# Mutating a nanobody against AroQ chorismate mutase

The target is the gamma subclass chorismate mutase AroQ from Endozoicomonas.

Target sequence: MFSSADKENIKPMKHQSAWLKRAMTYFLPIILVLLAATWTRADPVASGIFELINQRLAYMQYVALSKASTHTPIANYDRELKVLKKAKTEAKQLGLNAESLSFFVQAQMDVAKAIQYRYLADWQVDKPSHLTAMDLDLKIRPELLKIDKEIVTKLKSYLDSGQTIDGHLQHEFFKAINIEHITDKDKAILFNSLEKVRLR

Starting nanobody: QVQLQESGGGLVQAGGSLRLSCAASGSISSILILGWYRQAPGKEREFVAGILGSVVTNYADSVKGRFTISRDNDTVYLQMNSLKPEDTAVYYCAASKSDRPPKPSDYDYWGQGTQVTVSS

The predicted pose of the binder on its target:
Amino acid sequence: MFSSADKENIKPMKHQSAWLKRAMTYFLPIILVLLAATWTRADPVASGIFELINQRLAYMQYVALSKASTHTPIANYDRELKVLKKAKTEAKQLGLNAESLSFFVQAQMDVAKAIQYRYLADWQVDKPSHLTAMDLDLKIRPELLKIDKEIVTKLKSYLDSGQTIDGHLQHEFFKAINIEHITDKDKAILFNSLEKVRLR
Amino acid sequence: QVQLQESGGGLVQAGGSLRLSCAASGSISSILILGWYRQAPGKEREFVAGILGSVVTNYADSVKGRFTISRDNDTVYLQMNSLKPEDTAVYYCAASKSDRPPKPSDYDYWGQGTQVTVSS
């Protein structure tokens, strides 16, 4: 008995180490290429919808500033009811389920108000002297209406293509929503309502 | 990934006007703020103007009333009127994914810059 012990004993760790280093040399580049491929956006259309939601939220600091400058309350329940009625009418015209769109619109308003209140709280002790208030109705609301229309239009087109917003997109949604004063709870409220929007 | 390309710099007499342009390309829907910074020789880069969305503008005190920032889709403009020799600098376009600037460190993307020279 001679050759078996010589092969196995002398350099099993060295051979295993060299094979592992060689395997890592060849497979690591393949893994890096695959990882780079996964860095591309998985769903650029859904990401575009999420970015529009974020753009809308970025205006809330300036909505709050305008309301503060005119001593106007953050909440206006009569206006909010009108917004919900218009959302239901628009949903019917577009072929979306009206209640599901209205639920999302309510969630957007609730989170928007929360952000505005958090800014007002900060401004009790840290005045925003570097900011100039803008006219809410003449300057800001037209842009919010344009963004709102884009969100609904893109969401309708996304759903018409047979795609859905569901849990596999939640991480991408949470990354896209990054404005000041938003919390993870706010993001969850928005995402949960968004994923419930459906065709009629 | 966003790319920014400035244009419109040049030489102008004091009291004259220039319009800078910055073309943004790539993932621009994630951009919340576009802005202009400038750097004169031997000085730190300083804020000039910023725009959030298409309507919320902010200006450095030294340019208020003379400069106007505007945005049309993926292009941002800086209209510079009543130019002074002190406005001589390299002007940089900058973009932020966050709503928190105006510090330079808060901007994610920068252009290569365009020279503006105001002679007396």

No lab measurements went into any of this: the structures and the effects on binding are all computational predictions.

## CDR1 and CDR2 near Y59 and Y62

According to the structural model, changing S to R at position 27, G to R at position 53 and V to I at position 55 decreased binding to the target by a wide margin. (Binder numbering simply runs along the chain.) S27, in CDR1, had no steady target contact. In CDR2, G53 only grazed the target's Y59, while V55 packed against the target's Y59, M134 and E143. The model could not place the mutant reliably, so its new contacts can't be read. Two bulky, charged arginines may have been hard to fit, but the trio can't be separated. Only changes predicted to help are carried forward, so the starting design remained the reference.

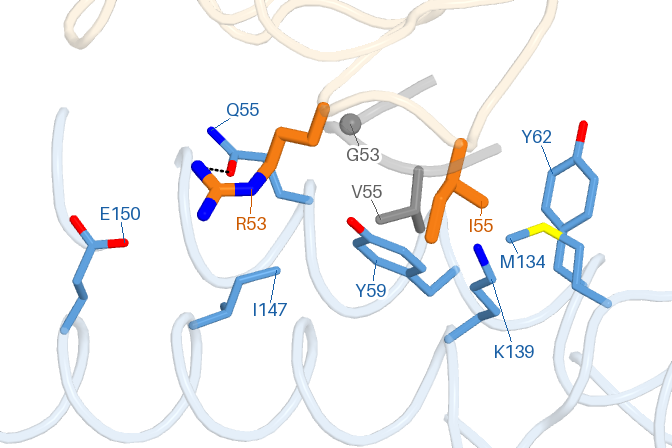
Close-up of G53R and V55I near the target's Y59, Y62 and M134, with old side chains in gray, new ones in orange and target residues in blue. These views use one predicted model apiece and draw its polar contacts as dashes; the discussion ignores those that don't recur across predictions.

In terms of binding the target, S to Q at position 27, V to F at position 56 and N to K at position 58 together presumably made the binder superior to the reference. Q27 still touched nothing steadily. In CDR2, V56 had packed on the target's Y59, Y62 and M134; F56 kept those and added I140 and E143. N58 had barely met H130, whereas K58 hydrogen-bonded to Q61 and packed on Y62 and L131. R100 lost its salt bridge with E180 along the way. The larger aromatic ring and longer side chain probably covered more of the target, though the gain belongs to the set. All three changes were carried into the new reference.

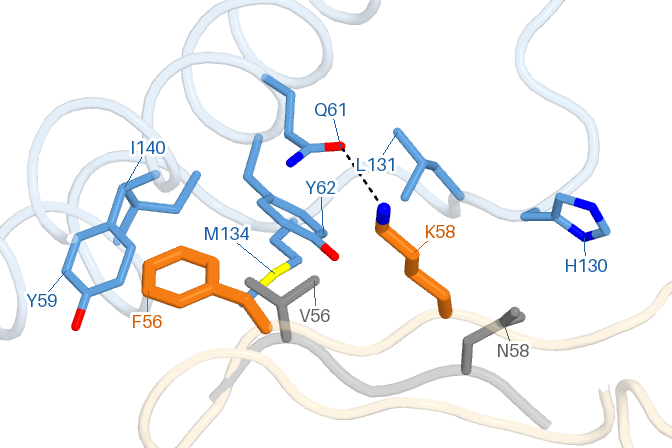
Close-up of V56F and N58K, with the target's Y59, Q61, Y62, H130, L131, M134 and I140.

Engineered into the new reference, the F to L change at position 56 was predicted to loosen binding to the target strongly. This was a single change, so the effect belongs to position 56. L56 still packed on the target's Y59, Y62 and M134, but F56's contacts with I140 and E143 were gone. Nearby, the binder's F47 let go of H130 and the backbone hydrogen bond from T57 to Y62 disappeared. Leucine is greasy too, so the likely shortfall is the size and flat aromatic face of phenylalanine.

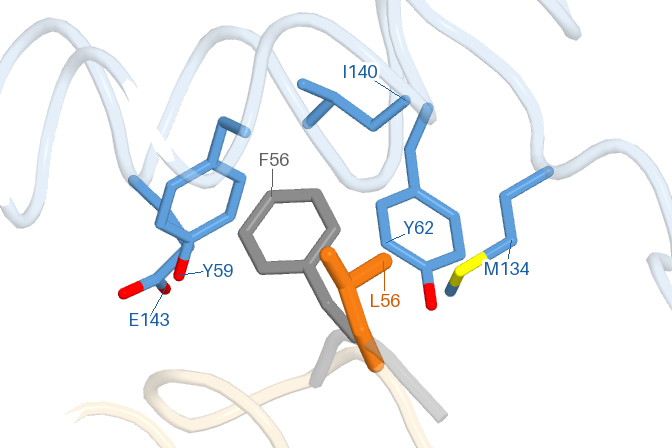
Close-up of F56L, with the target's Y59, Y62, M134, I140 and E143.

## Across the loops, from E51 to E180

F to V at position 56, K to N at position 58 and D to S at position 99 on the binder: predicted binding far down vs. the reference. V56 lost I140 and E143, and N58 gave up the hydrogen bond to Q61 along with the packing on Y62 and L131. In CDR3, D99 had packed on A58 and I179 while its side chain hydrogen-bonded to the backbone of E180; S99 kept only A58. Shorter side chains at all three positions plausibly left the target less well covered, but the model can't say which change cost most.

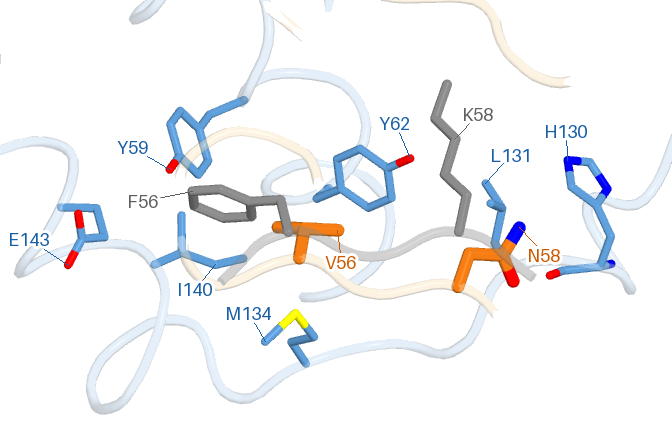
Close-up of F56V and K58N, with the target's Y59, Y62, H130, L131, M134, I140 and E143.

The T to S variant at position 57 was predicted to bind the target worse, a plain loss rather than a large one. This CDR2 residue used its backbone to hydrogen-bond with the target's Y62, and S57 did the same. F56 even gained a backbone hydrogen bond to Y62, while D99 stopped packing on A58. Those contacts don't really explain the result. The reference kept T57.

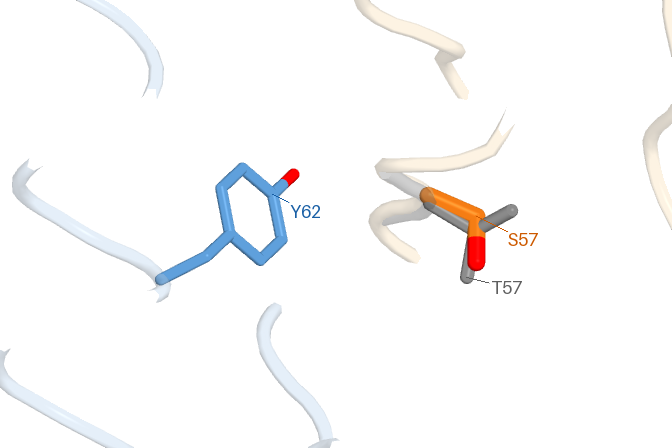
Close-up of T57S beside the target's Y62.

Following S to D at position 29, S to T at position 54 and P to V at position 102, this binder was expected to bind the target much more weakly. S29, in CDR1, had hydrogen-bonded to the target's E51; D29 instead put a negative charge close to that acid. In CDR2, T54 kept the hydrogen bond to E143. In CDR3, P102 had packed on H130, and V102 found no steady contact. R100 regained a salt bridge with E180, evidently not enough to compensate. Repulsion between D29 and E51 is a plausible contributor, but the three changes weren't tested apart.

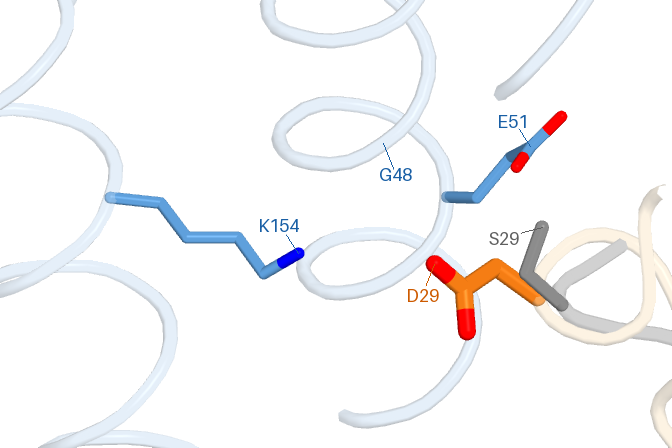
Close-up of S29D, with the target's G48, E51 and K154.

According to the structural model, changing T to I at position 57 decreased binding to the target sharply. T57's backbone hydrogen bond to the target's Y62 vanished, and I57 made no steady contact of its own. The neighboring K58 also lost its hydrogen bond to Q61 and its packing on Y62, and F47 came away from H130. Isoleucine swaps a polar hydroxyl for a bulkier, greasy side chain, which probably suits this spot poorly.

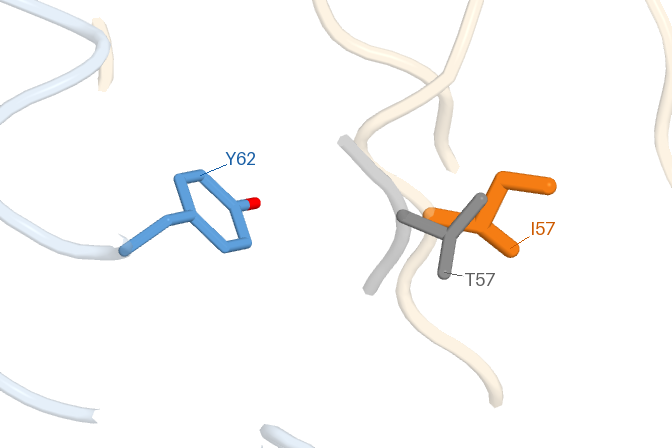
Close-up of T57I beside the target's Y62.

In terms of binding the target, D to K at position 99 presumably made the binder far inferior to the reference. K99 still packed on the target's A58, and it picked up packing and a hydrogen bond with Q61. It lost I179, however, and the side-chain hydrogen bond to the backbone of E180. S29's hydrogen bond to E51 went as well. A positive charge near acidic E180 might sound helpful, but the longer lysine apparently reached elsewhere instead of replacing what D99 did.

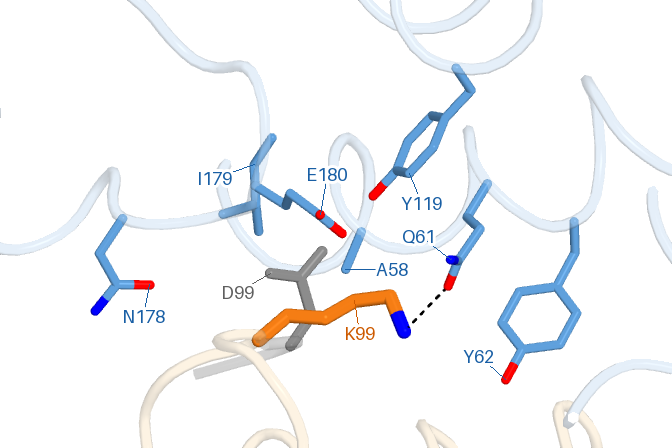
Close-up of D99K, with the target's A58, Q61, Y62, Y119, N178, I179 and E180.

## Positions 52 and 53, and their surroundings

Engineered into the reference, the L to T change at position 52 was predicted to loosen binding to the target greatly. L52 sits in CDR2 and packed on the target's A58, Y59 and Y62. With threonine there, the model no longer settled on a trustworthy arrangement, so individual contacts are uninformative. Threonine is smaller and more polar than leucine, probably a poor trade against this largely greasy patch.

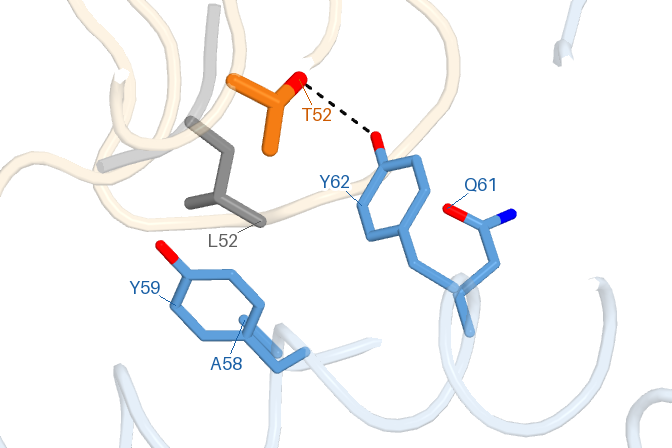
Close-up of L52T, with the target's A58, Y59, Q61 and Y62.

L to F at position 52, F to V at position 56 and K to N at position 58 on the binder: predicted binding far down vs. the reference. F52 held on to all three of L52's partners, A58, Y59 and Y62. V56 kept only Y62 and M134 from F56's wider set, and N58 touched nothing steadily, where K58 had reached Q61, Y62 and L131. The shrinkage at 56 and 58 is the likelier problem, but F52 was never tried alone and can't be cleared.

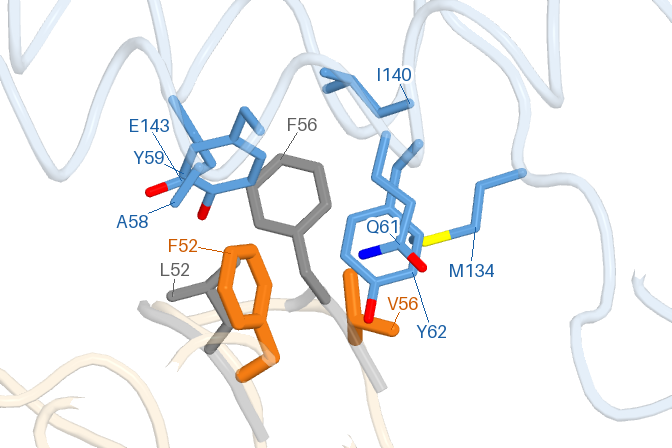
Close-up of L52F and F56V, with the target's A58, Y59, Q61, Y62, M134, I140 and E143.

The variant with S to R at position 29, L to F at position 32 and L to K at position 52 was predicted to bind the target much worse. In the reference, S29 hydrogen-bonded to the target's E51, L32 of CDR1 packed on Q55 and A58, and L52 packed on A58, Y59 and Y62. The mutant had no dependable predicted placement. Putting a charged lysine where L52 met greasy and aromatic surface is one likely fault, though the other two changes may share the blame.

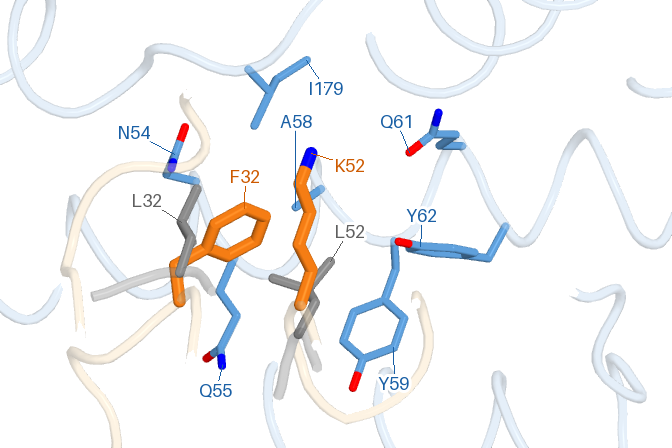
Close-up of L32F and L52K, with the target's N54, Q55, A58, Y59, Q61, Y62 and I179.

Following G to N at position 53, this binder was expected to bind the target far more weakly. G53 did little visible work, only brushing the target's Q55 and Y59, yet this single change was enough to leave the model without a reliable complex. Glycine has no side chain, so the simplest guess is that there is little room for one here.

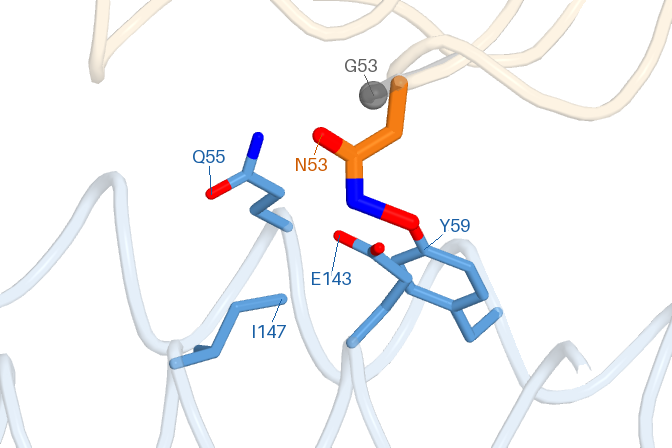
Close-up of G53N, with the target's Q55, Y59, E143 and I147.

## CDR3 beside N178, I179 and E180

According to the structural model, changing D to N at position 99 increased binding to the target. N99 kept everything D99 had: packing on the target's A58 and I179, and the side-chain hydrogen bond to the backbone of E180. The only listed loss was P102's packing on H130. Asparagine is close to aspartate in size but uncharged, so the gain probably came from removing a negative charge near acidic E180. N99 joined Q27, F56 and K58 in the reference.

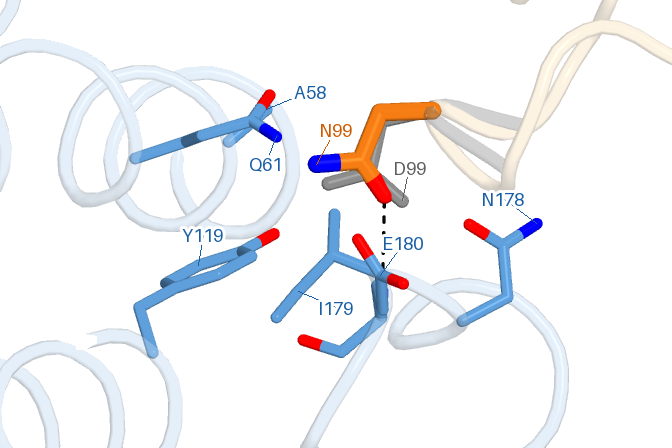
Close-up of D99N, with the target's A58, Q61, Y119, N178, I179 and E180.

In terms of binding the target, G to P at position 53, F to W at position 56 and R to K at position 100 presumably made the binder far inferior to the reference. G53 had grazed Q55 and Y59, F56 had packed on Y59, Y62, M134, I140 and E143, and R100's side chain had hydrogen-bonded to the backbone of N178. The model gave no dependable placement for the mutant. Extra bulk at 53 and 56 may have clashed with the fit, but this says little about tryptophan by itself.

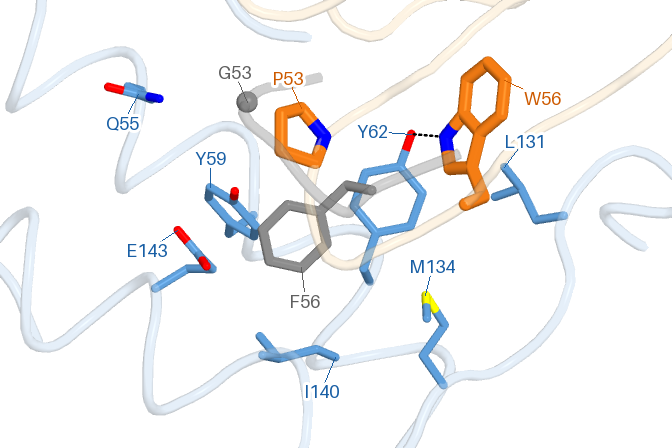
Close-up of G53P and F56W, with the target's Q55, Y59, Y62, L131, M134, I140 and E143.

Engineered into the reference, the combination of N to T at position 99, R to V at position 100 and P to K at position 102 was predicted to loosen binding to the target severely. T99 packed on N178 but lost A58, I179 and the hydrogen bond to E180's backbone. V100 merely skimmed A58 and I179, losing R100's hydrogen bond to the backbone of N178, and K102 made no steady contact. K97's backbone hydrogen bond to N178 went too. Fewer polar groups able to reach the target's backbone is a reasonable explanation for the set.

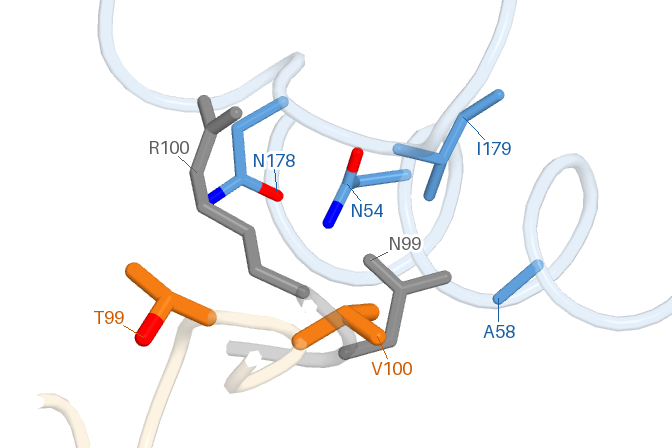
Close-up of N99T and R100V, with the old binder laid onto the new pose and the target's N54, A58, N178 and I179 shown.

## CDR1 and CDR2 beside A58 and Y62

L to N at position 52 on the binder: predicted binding far down vs. the reference. N52 packed only on the target's Y62, dropping A58 and Y59. The damage spread through CDR2: S54 lost its hydrogen bond to E143, T57 its backbone hydrogen bond to Y62, and K58 its packing on Y62. A polar amide probably can't replace leucine's greasy contact.

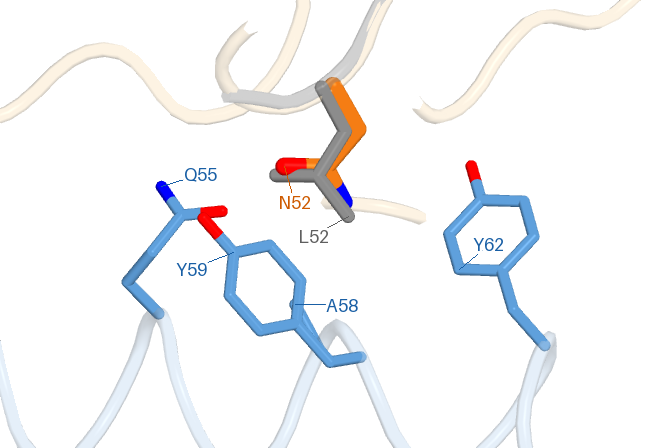
Close-up of L52N, with the target's Q55, A58, Y59 and Y62.

The variant with L to H at position 32, F to I at position 56 and T to K at position 57 was predicted to bind the target much worse. It replaced L32, which packed on Q55 and A58; F56, with its broad contact around Y59 and Y62; and T57, whose backbone hydrogen-bonded to Y62. No trustworthy complex emerged. Losing the aromatic ring at 56 likely hurt, but the shares can't be divided.

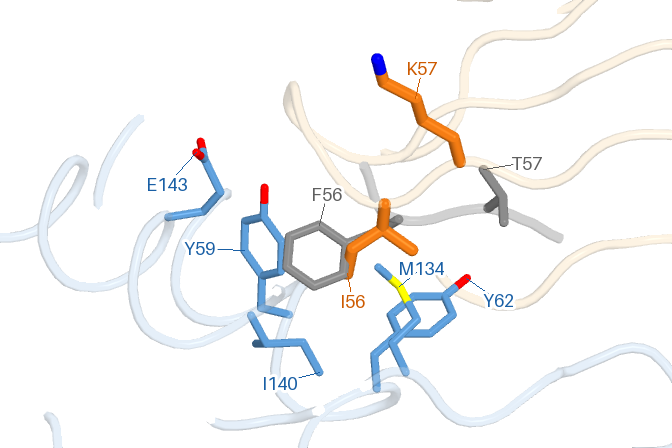
Close-up of F56I and T57K, with the target's Y59, Y62, M134, I140 and E143.

Following L to N at position 32, this binder was expected to bind the target far more weakly. N32 barely met Q55 and lost A58. K64 gained a hydrogen bond to T132, but S29 lost E51, L52 lost Y62 and T57 lost its backbone hydrogen bond to Y62. Swapping a greasy side chain for a polar one beside A58 is the probable cause.

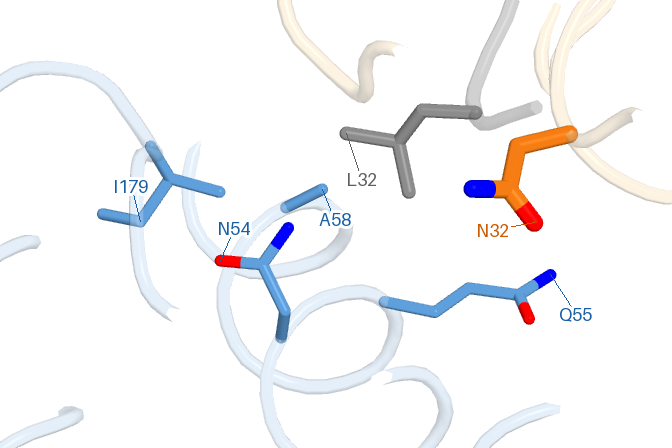
Close-up of L32N, with the target's N54, Q55, A58 and I179.

The reference therefore stayed as it was, and the best design overall carries S27Q, V56F, N58K and D99N. It is predicted to bind better than the starting nanobody; whether it really binds is unknown.

Best design: QVQLQESGGGLVQAGGSLRLSCAASGQISSILILGWYRQAPGKEREFVAGILGSVFTKYADSVKGRFTISRDNDTVYLQMNSLKPEDTAVYYCAASKSNRPPKPSDYDYWGQGTQVTVSS

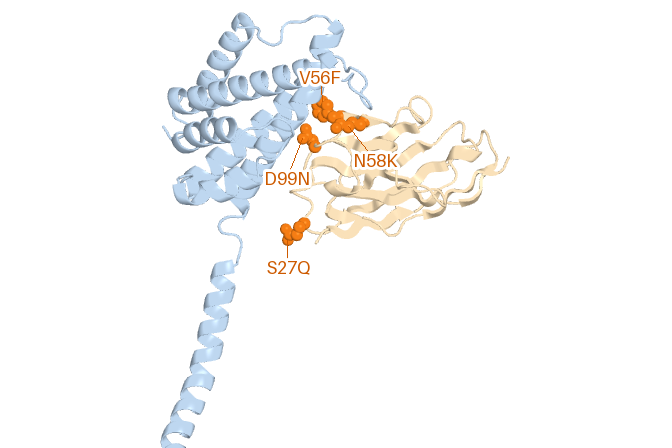
The whole final complex, with the target in pale blue, the binder in pale orange and the side chains that differ from the start as orange spheres.

## What this target wants from a binder

The predictions favor a greasy core in CDR1 and CDR2. Leucine did best at 32 and 52, against the target's A58, Y59 and Y62, and polar replacements tested alone lost heavily. Phenylalanine was favored at 56, where leucine alone was much worse; valine and isoleucine also fell short, but only in combinations.

Around that core, the predictions favor glycine at 53, with no side chain added, and threonine at 57, since even serine cost something. Lysine at 58 looks useful for reaching Q61, Y62 and L131, although it was never isolated. Serine at 29 suits E51, and an acid there looks unwise, with the same caveat.

In CDR3, position 99 favors a neutral side chain that can still hydrogen-bond to E180's backbone: asparagine beat aspartate, and lysine lost badly. Keeping R100 near N178 seems sensible, but its replacements were only tried alongside other changes.